Interviewer: What is the target?

Designer: FlgN, a flagellar protein from Gammaproteobacteria. The binder is a nanobody, numbered sequentially along its chain rather than by an antibody scheme.

Interviewer: Here are the starting sequences.

Target: MTLATLMREELMEVERLQQWLQREYDALKARDLADLEQVVAEKQQCVDRLRALTDARLDYLKAQGIADARHWVSHVERLPVAERREIDTLWDALEQTAQQVRAQNEVNGAVIAASRNHVERTLAILHGRDSLDFLYDQDSRKVFGGRNQPIAKA

Nanobody: DVQLVESGGGSVQAGGSLRLSCAASGKTSSIRSLGWFRQAPGKEREGVAAGNVLSGLTYYADSVKGRFTVSLDNAENTVYLQMNSLKPEDTALYYCAAKPKGLMRLSSLDEIDYWGQGTQVTVSS

In silico complex, binder last:
């Protein structure tokens, strides 16, 4: 409905993903294969929900004509002060949490790649499927849906 | 800059319930996560439950899922822990914890910025 509502829902799911990635790391270090199998399944469901929410936010930005930081600033300046403050806070939290999620995902991938356990490596194939390139960072492609949809050619 | 005061501890029989509360004061607008840890005699402090202020996400240690519920009252800067179906192994000193940046990890104590002094929960069989 609102941008703030979309961003809050997205924040909740990226935070869920952070928890599952931490639990994945713990299961890998403990060599707990039963827990690892459960964690991988839950992580995948979380990634699917998060991707849908990220797509919804990008669709919202596209519908508002927000293709870069200048359009973003102009849009936010038109909002009531309280809403602007909420969006700024959510944006910072999304960026920070997404960076932590990407970092943990890379650590987990490295642990899996170094593993000599065939079951762990088989489960890791699912991990590699879950590219987190769609997550927020300061790259405009990920924030605004950028380069795959050229601005204003029509 | 943040102070945490727990209350609500006490003694109950197994199967009983208790509700803990933790009031946060000071520079509370910066807090991102609030949660509960516990320490039984002779054991390491362990995470129990946490909640994230912005998103409303709550999460729990496996040992307490389905029995404990964390809730946040942002207007009162208070976090609660409703503990149902208590077991003797839940006996511990329960600590409120707060974190101004990032998510609270229940599996680690290293990133917790603020701790309360603790409230005792004793569950008799």
């Amino acid at each position: 409905m609102t941008l703030a509502t979309l961003m809050r829902e997205e924040l909740m799911e990226v935070e869920r993903l952070q928890q599952w990635l931490q639990r994945e790391y713990d299961a890998l270090k403990a060599r707990d294969l039963a827990d690892l199998e459960q964690v991988v399944a839950e992580k995948q469901q979380c990634v699917d929900r998060l991707r849908a929410l990220t797509d919804a936010r990008l669709d919202y930005l596209k519908a508002q004509g927000i293709a870069d930081a200048r359009h973003w600033v102009s849009h936010v300046e038109r909002l009531p002060v309280a809403e602007r403050r909420e969006i700024d806070t959510l944006w910072d939290a999304l960026e920070q949490t997404a960076q932590q999620v990407r970092a943990q995902n890379e650590v987990n991938g490295a642990v899996i790649a170094a593993s000599r356990n065939h079951v762990e490596r088989t489960l890791a194939i699912l991990h590699g499927r879950d590219s987190l390139d769609f997550l927020y960072d300061q790259d405009s492609r990920k924030v605004f849906g950028g380069r795959n949809q050229p601005i204003a050619k029509a | 800059d943040v102070q945490l005061v727990e209350s609500g501890g006490g003694s109950v029989q197994a199967g009983g319930s208790l509700r803990l509360s933790c009031a946060a004061s000071g520079k509370t607008s910066s807090i991102r996560s609030l949660g509960w840890f516990r320490q039984a005699p002779g054991k390491e402090r362990e995470g129990v439950a946490a909640g994230n202020v912005l998103s409303g996400l709550t999460y729990y240690a496996d040992s307490v899922k389905g029995r404990f519920t964390v809730s946040l009252d942002n207007a009162e800067n208070t976090v609660y822990l409703q503990m149902n179906s208590l077991k003797p192994e839940d006996t511990a000193l329960y600590y409120c914890a707060a974190k101004p940046k990032g998510l609270m990890r229940l599996s680690s104590l290293d990133e917790i910025d603020y701790w309360g002094q603790g409230t005792q929960v004793t569950v008799s069989s």

Where is the site?

Designer: On the target's helices, along one stretch from R8 to D26 and another from T89 to Q104. Every structure and outcome here is a computed prediction, untested by experiment. Each step makes its swaps in the best nanobody design so far and is compared with it.

Interviewer: Is the target predicted to be bound less tightly after L54T+S55Y?

Designer: Yes, far less tightly. In CDR2, L54 rests against the target's L11 and T89, while S55 touches L11 and M12 and hydrogen-bonds to E15. The variant has no reliable placement. Threonine offers less greasy surface and tyrosine may be too bulky, but their effects can't be separated.

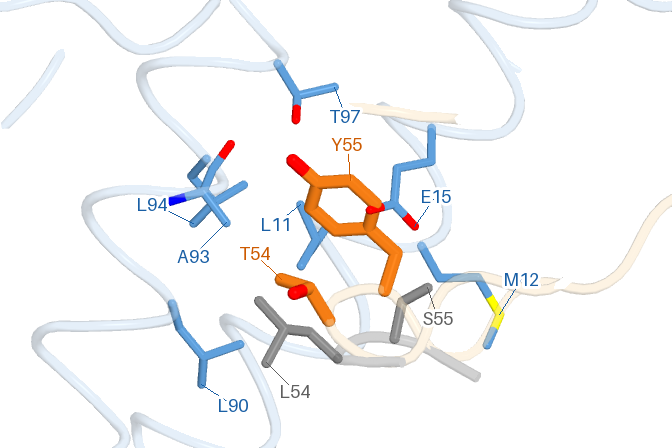
L54T+S55Y laid onto the earlier pose near target L11, M12 and E15, with old side chains gray, new ones orange and target residues blue. Throughout, dashed lines are the polar contacts of just the one model drawn; the discussion ignores those that don't recur across predictions.

Interviewer: Assume R32I+G56A were introduced. Is binding predicted to drop?

Designer: Yes, steeply, and no clear pose remains. R32 in CDR1 lies against the target's A93 and hydrogen-bonds to Q96, which isoleucine's side chain cannot do. G56 in CDR2 only grazes the target's M12, though its flexibility may matter to the loop.

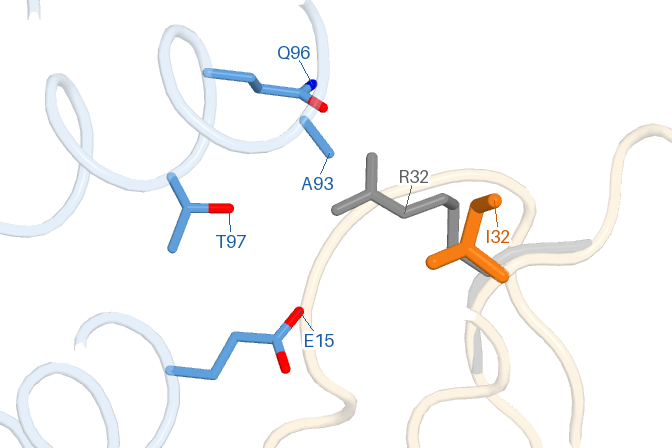
R32I laid onto the earlier pose, near target E15, A93, Q96 and T97.

Interviewer: Does R32M+L54E leave the predicted affinity intact?

Designer: No, it falls sharply, with the docking uncertain. Methionine keeps much of arginine's length but lacks the polar tip that reaches the target's Q96. Glutamate brings a charge to where leucine meets the target's L11. Either could be costly.

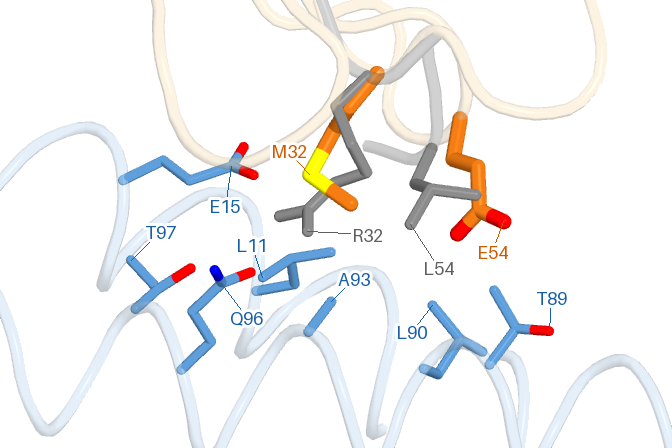
R32M+L54E laid onto the earlier pose, near target L11, T89, A93 and Q96.

Interviewer: Does L54I+L57N make this a better binder in the predictions?

Designer: Yes, it does. I54 keeps the target's L11 and T89, adds A93, and makes a backbone hydrogen bond to R8. In the same loop, L57 simply leans on the target's M12, E15 and R16. N57 gives up R16 but stays against M12, hydrogen-bonding to its backbone and to E15. Better packing and new polar bonds may both help. This becomes the best design so far.

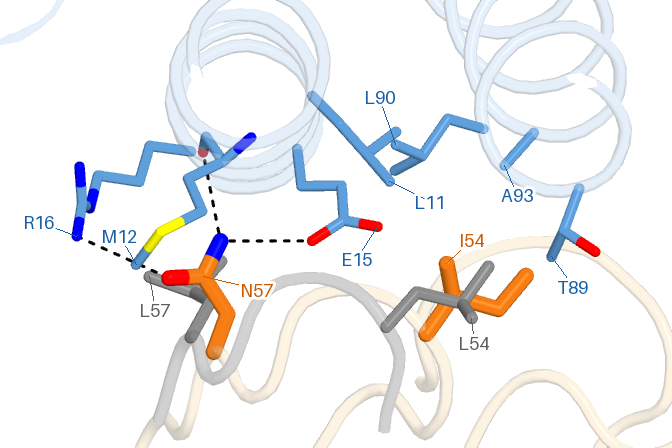
L54I+L57N beside target L11, M12, E15, T89 and A93.

Interviewer: Should we expect looser binding after M104S+R105S?

Designer: Yes, much looser, without a dependable pose. Both sit in CDR3. M104 only brushes the target's Q19, but R105 lies against Q22 and hydrogen-bonds to it. Serines probably lack that reach, and losing methionine might also unsettle the loop.

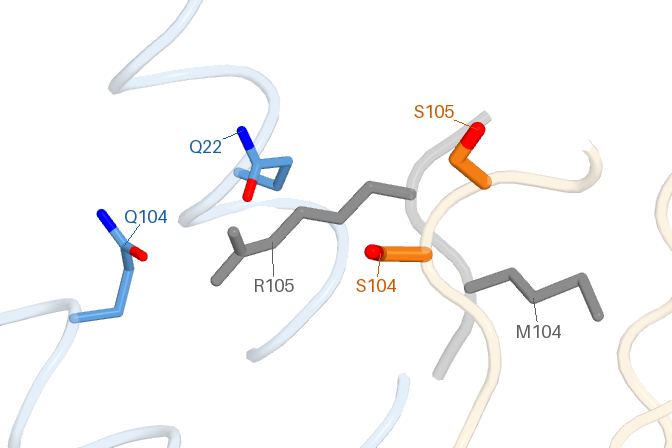
M104S+R105S with target Q22 and Q104.

Interviewer: Suppose we introduce L34M+I54L. Does predicted binding drop?

Designer: Yes, it drops. Back at 54, leucine still touches the target's L11 and T89, but the A93 contact and the bond to R8 disappear. That suggests isoleucine's shape fits better. Position 34 in CDR1 makes no lasting target contact either way, although an indirect effect is possible.

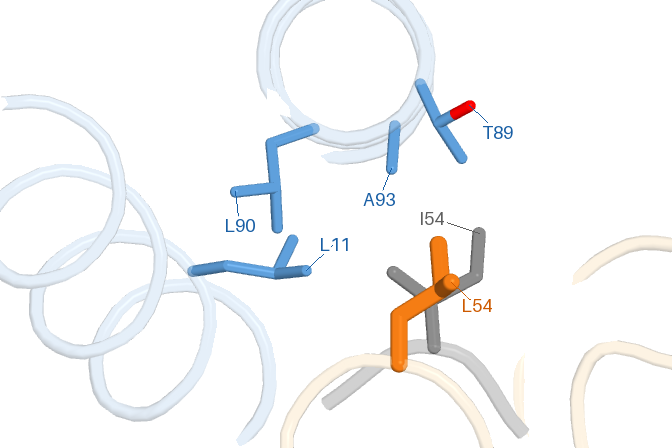
I54L beside target L11, T89, L90 and A93.

Interviewer: Is affinity expected to stay intact with N52T+Y59F?

Designer: It is actually predicted to increase. In CDR2, T52 touches and hydrogen-bonds to the target's E15, just as asparagine does. Y59 rests on the target's Q19, whereas F59 spreads across E15, R16 and Q19, perhaps because losing the hydroxyl lets the ring settle against their carbon chains. Framework D62 also regains a salt bridge to the target's R23 seen in the starting design. Both swaps are carried forward.

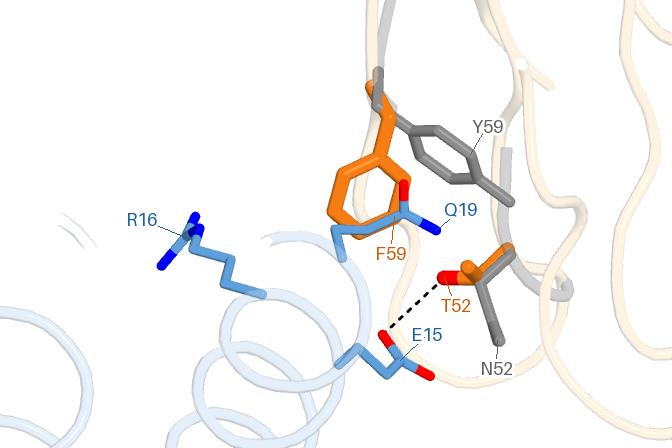
N52T+Y59F beside target E15, R16 and Q19.

Interviewer: Does S55G+L103P make for a better predicted binder?

Designer: No, a far worse one. Glycine loses serine's hydrogen bond to the target's E15 and only skims L11, M12 and E15. In CDR3, P103 still meets the target's E15 and Q18, as leucine does, but may constrain the loop. The salt bridge from D62 to the target's R23 goes too.

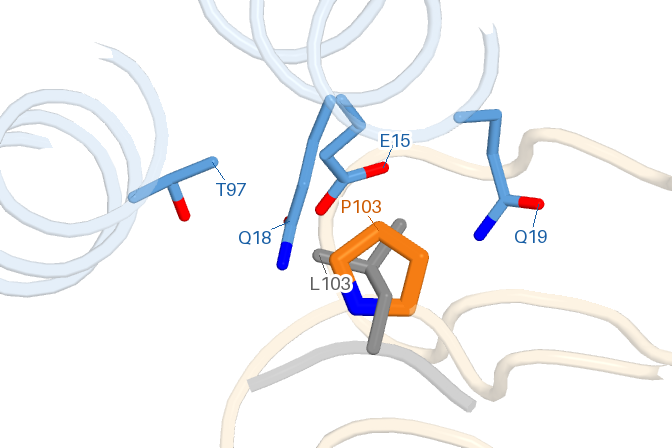
L103P beside target E15, Q18, Q19 and T97.

Interviewer: Will the modelled grip be looser after K101R+R105P?

Designer: Yes, far looser, and the placement is unresolved. K101 in CDR3 hardly reaches the target's Q96, while R105 by now lies on Q22 and forms a salt bridge with D26. Proline removes that charge and restricts the backbone, making it the likelier cause, though K101R isn't tested alone.

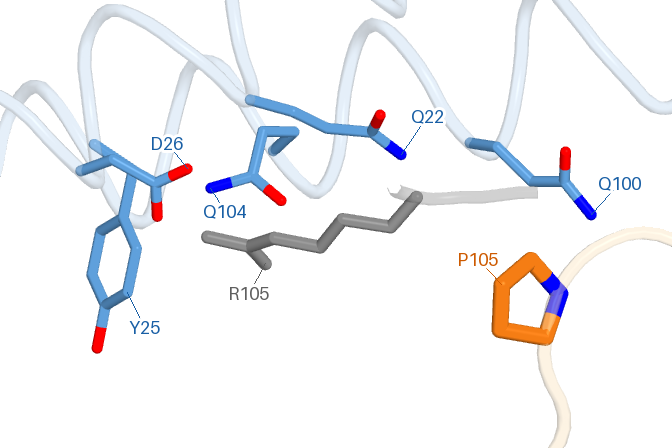
R105P laid onto the earlier pose, near target Q22, Y25 and D26.

Interviewer: Assume N57E+R105A. Is binding predicted to fall?

Designer: Yes, it is. E57 touches the target's R16 and forms a salt bridge with it, but abandons asparagine's hydrogen bonds to the M12 backbone and E15. A105 still touches the target's Q22 but cannot pair with D26. The new salt bridge apparently doesn't repay those losses.

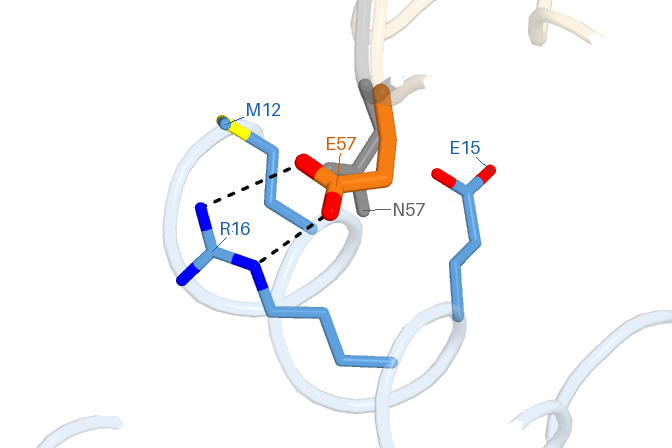
N57E beside target M12, E15 and R16.

Interviewer: Does R32T+N57R preserve the predicted affinity?

Designer: No, it plunges, and no convincing pose emerges. In the best design so far, R32 forms a salt bridge with the target's E15 and hydrogen-bonds to Q96, linking both helical stretches. Threonine is short and uncharged. Arginine at 57 may be too long for asparagine's niche by the target's M12, and could be repelled by its R16.

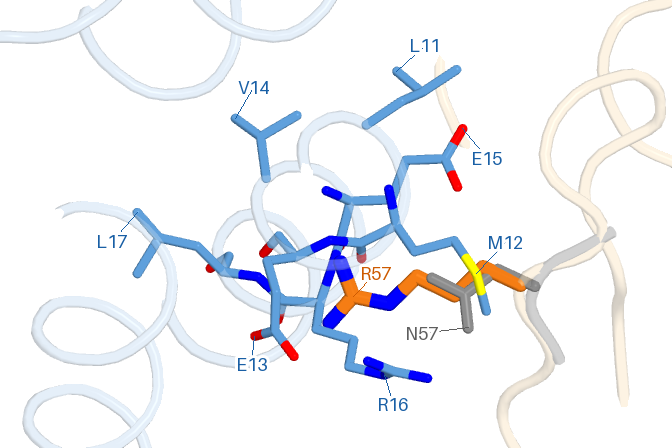
N57R laid onto the earlier pose, near target M12, E15 and R16.

Interviewer: Is F59Y+R105F predicted to make a better binder?

Designer: No, a much worse one, with no settled position on the target. Phenylalanine at 105 cannot replace the salt bridge to the target's D26. Tyrosine returns a hydroxyl to the ring covering the target's E15, R16 and Q19. Earlier designs dock with Y59, so I suspect R105F more.

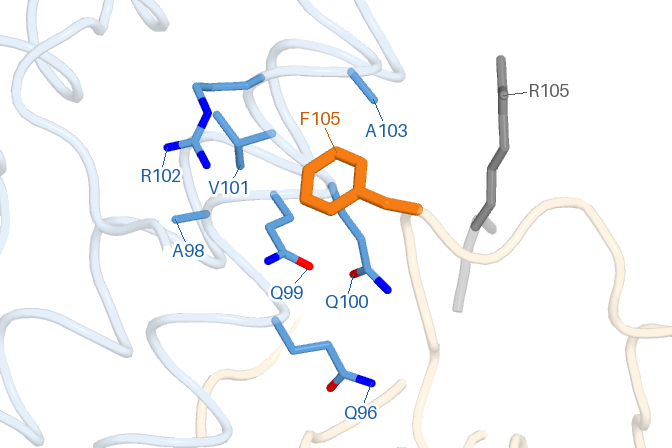
R105F laid onto the earlier pose, with target Q96, Q99, Q100 and A103.

Interviewer: Is the target likely to be held less tightly after N57T+F59S?

Designer: Yes, far less in the prediction, and the pose is unclear. Threonine may not reach N57's partners, the target's M12 backbone and E15. Serine removes the ring lying across E15, R16 and Q19, so neighboring supports are probably weakened together.

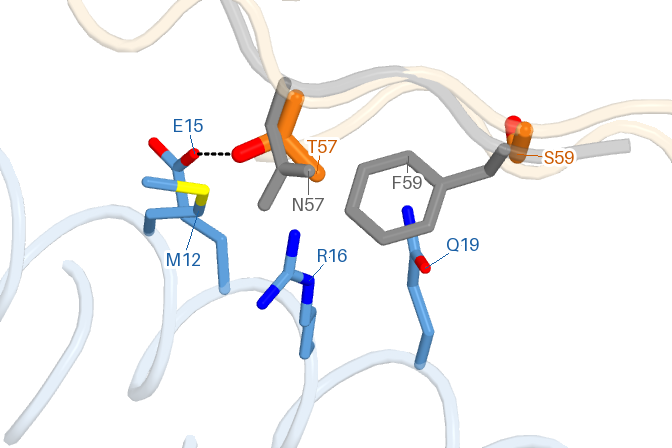
N57T+F59S with target M12, E15, R16 and Q19.

Interviewer: Say we introduce T52S+I54V. Is binding predicted to drop?

Designer: No, it's predicted to rise. S52 keeps the hydrogen bond to the target's E15 but no longer presses against it. V54 retains isoleucine's contacts with the target's R8, L11, T89 and A93, while the binder's L103 loses touch with Q18. The contacts don't explain the gain, though smaller side chains might ease crowding. This is now the best design so far.

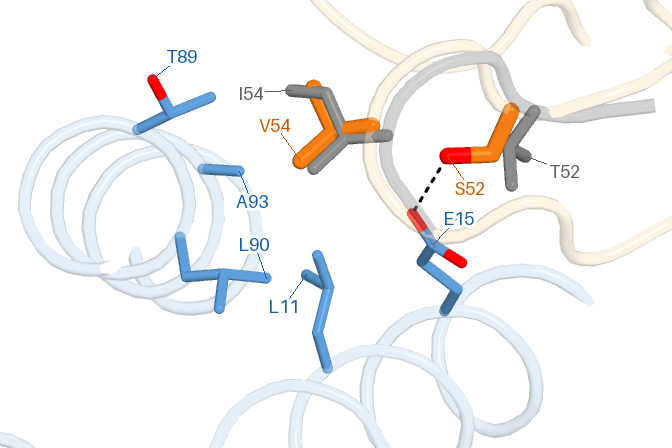
T52S+I54V beside target L11, E15, T89 and A93.

Interviewer: Does G102Y+S107E leave the computed affinity intact?

Designer: No, it drops heavily, leaving no trustworthy pose. In CDR3, G102's backbone hydrogen-bonds to the target's Q96, and S107 hydrogen-bonds to D26. Tyrosine may crowd that close approach, while glutamate would put one acid beside another.

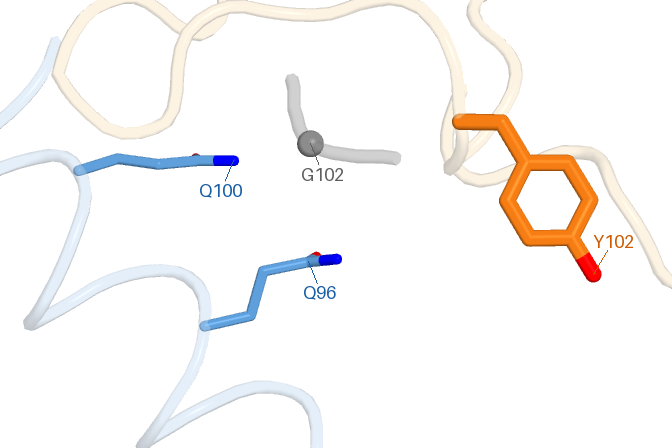
G102Y laid onto the earlier pose, near target Q96 and Q100.

Interviewer: Does S52D+M104F improve the binder in the predictions?

Designer: No, it makes it far worse. F104 gains a backbone hydrogen bond to the target's Q19, which methionine only brushes. But D52 replaces serine's hydrogen bond with a negative charge pressed against the target's E15. Repulsion is the likely problem, since neutral asparagine, threonine and serine all bond there.

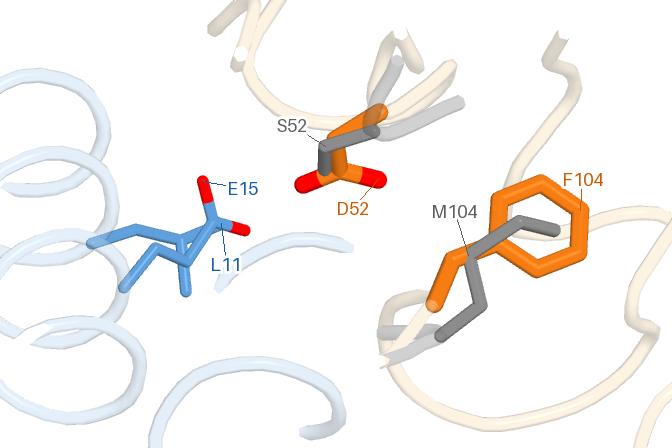
S52D+M104F with target L11 and E15.

Interviewer: Is binding expected to be weaker after S55D+L103S?

Designer: Yes, much weaker, with no reliable docking. S55 touches the target's L11 and donates a hydrogen bond to E15, which aspartate would probably repel. Serine at 103 also removes the bulk that leucine lays against E15.

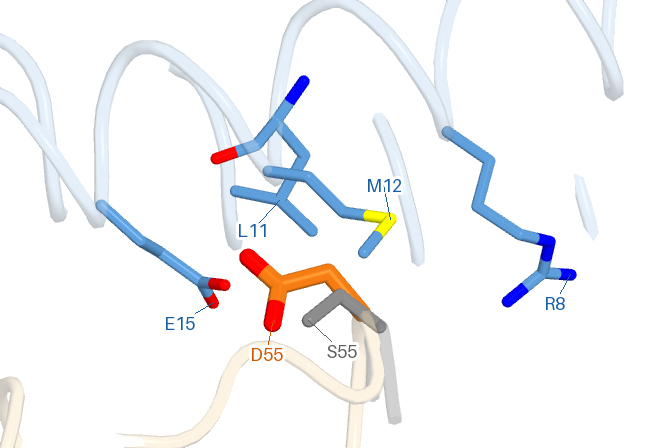
S55D laid onto the earlier pose, near target R8, L11, M12 and E15.

Interviewer: Assume N57R+G102D were introduced. Does predicted binding decline?

Designer: Yes, severely, and the placement is uncertain. Arginine displaces the asparagine bonded to the target's M12 and E15, while aspartate adds bulk and charge where glycine's backbone meets Q96. Both variants carrying R57 fare badly, but each includes another suspect swap.

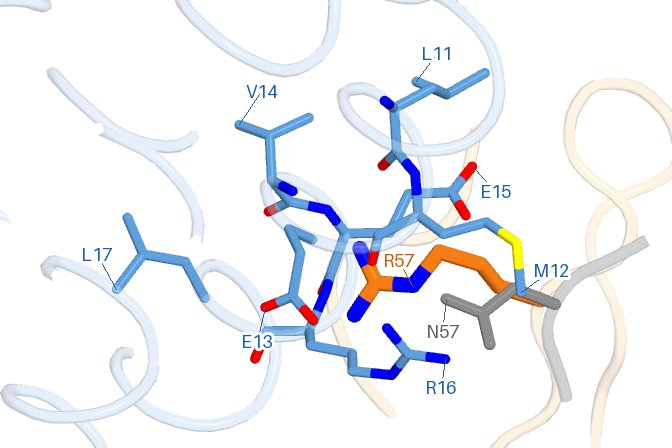
N57R laid onto the earlier pose, beside target L11, M12, E15 and R16.

Interviewer: Which design comes out best overall?

Designer: The one from the T52S+I54V step. Relative to the start it carries N52S+L54V+L57N+Y59F, all in CDR2, and is predicted to bind far better, with a confidently modelled interface.

Its sequence is: DVQLVESGGGSVQAGGSLRLSCAASGKTSSIRSLGWFRQAPGKEREGVAAGSVVSGNTFYADSVKGRFTVSLDNAENTVYLQMNSLKPEDTALYYCAAKPKGLMRLSSLDEIDYWGQGTQVTVSS

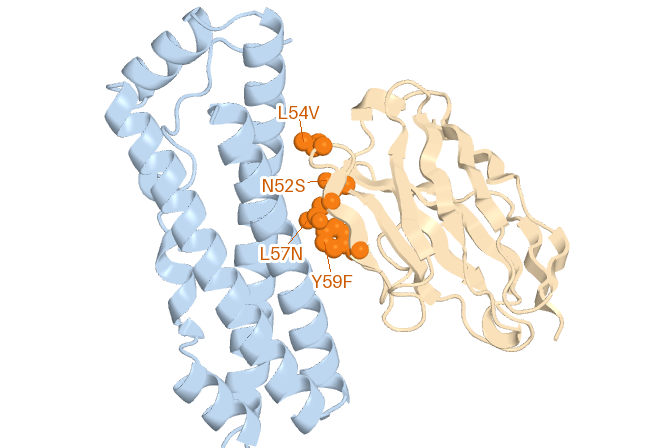
The whole final complex, with the target pale blue, the binder pale orange and side chains that differ from the start as orange spheres.

Interviewer: What does this target want from a binder?

Designer: The predictions favor surrounding the target's E15 with partners: small neutral hydrogen-bond donors at binder positions 52 and 55, asparagine at 57 that also bonds to the M12 backbone, and arginine at 32 for a salt bridge. They favor a compact, branched hydrophobic residue at 54, against the target's L11, T89 and A93, and phenylalanine at 59 across E15, R16 and Q19.

In CDR3, the favored design keeps G102 by the target's Q96, L103 on E15, R105 on Q22 and S107 bonded to D26. Framework D62 pairs with the target's R23, although the binder's K65 puts a like charge nearby.

Because the swaps come in pairs, individual preferences remain inferences. Still, the predictions argue against acids facing the target's E15 or D26, bulky residues at binder positions 55, 57 and 102, polar residues at 54, proline at 103 or 105, and giving up R32 or R105.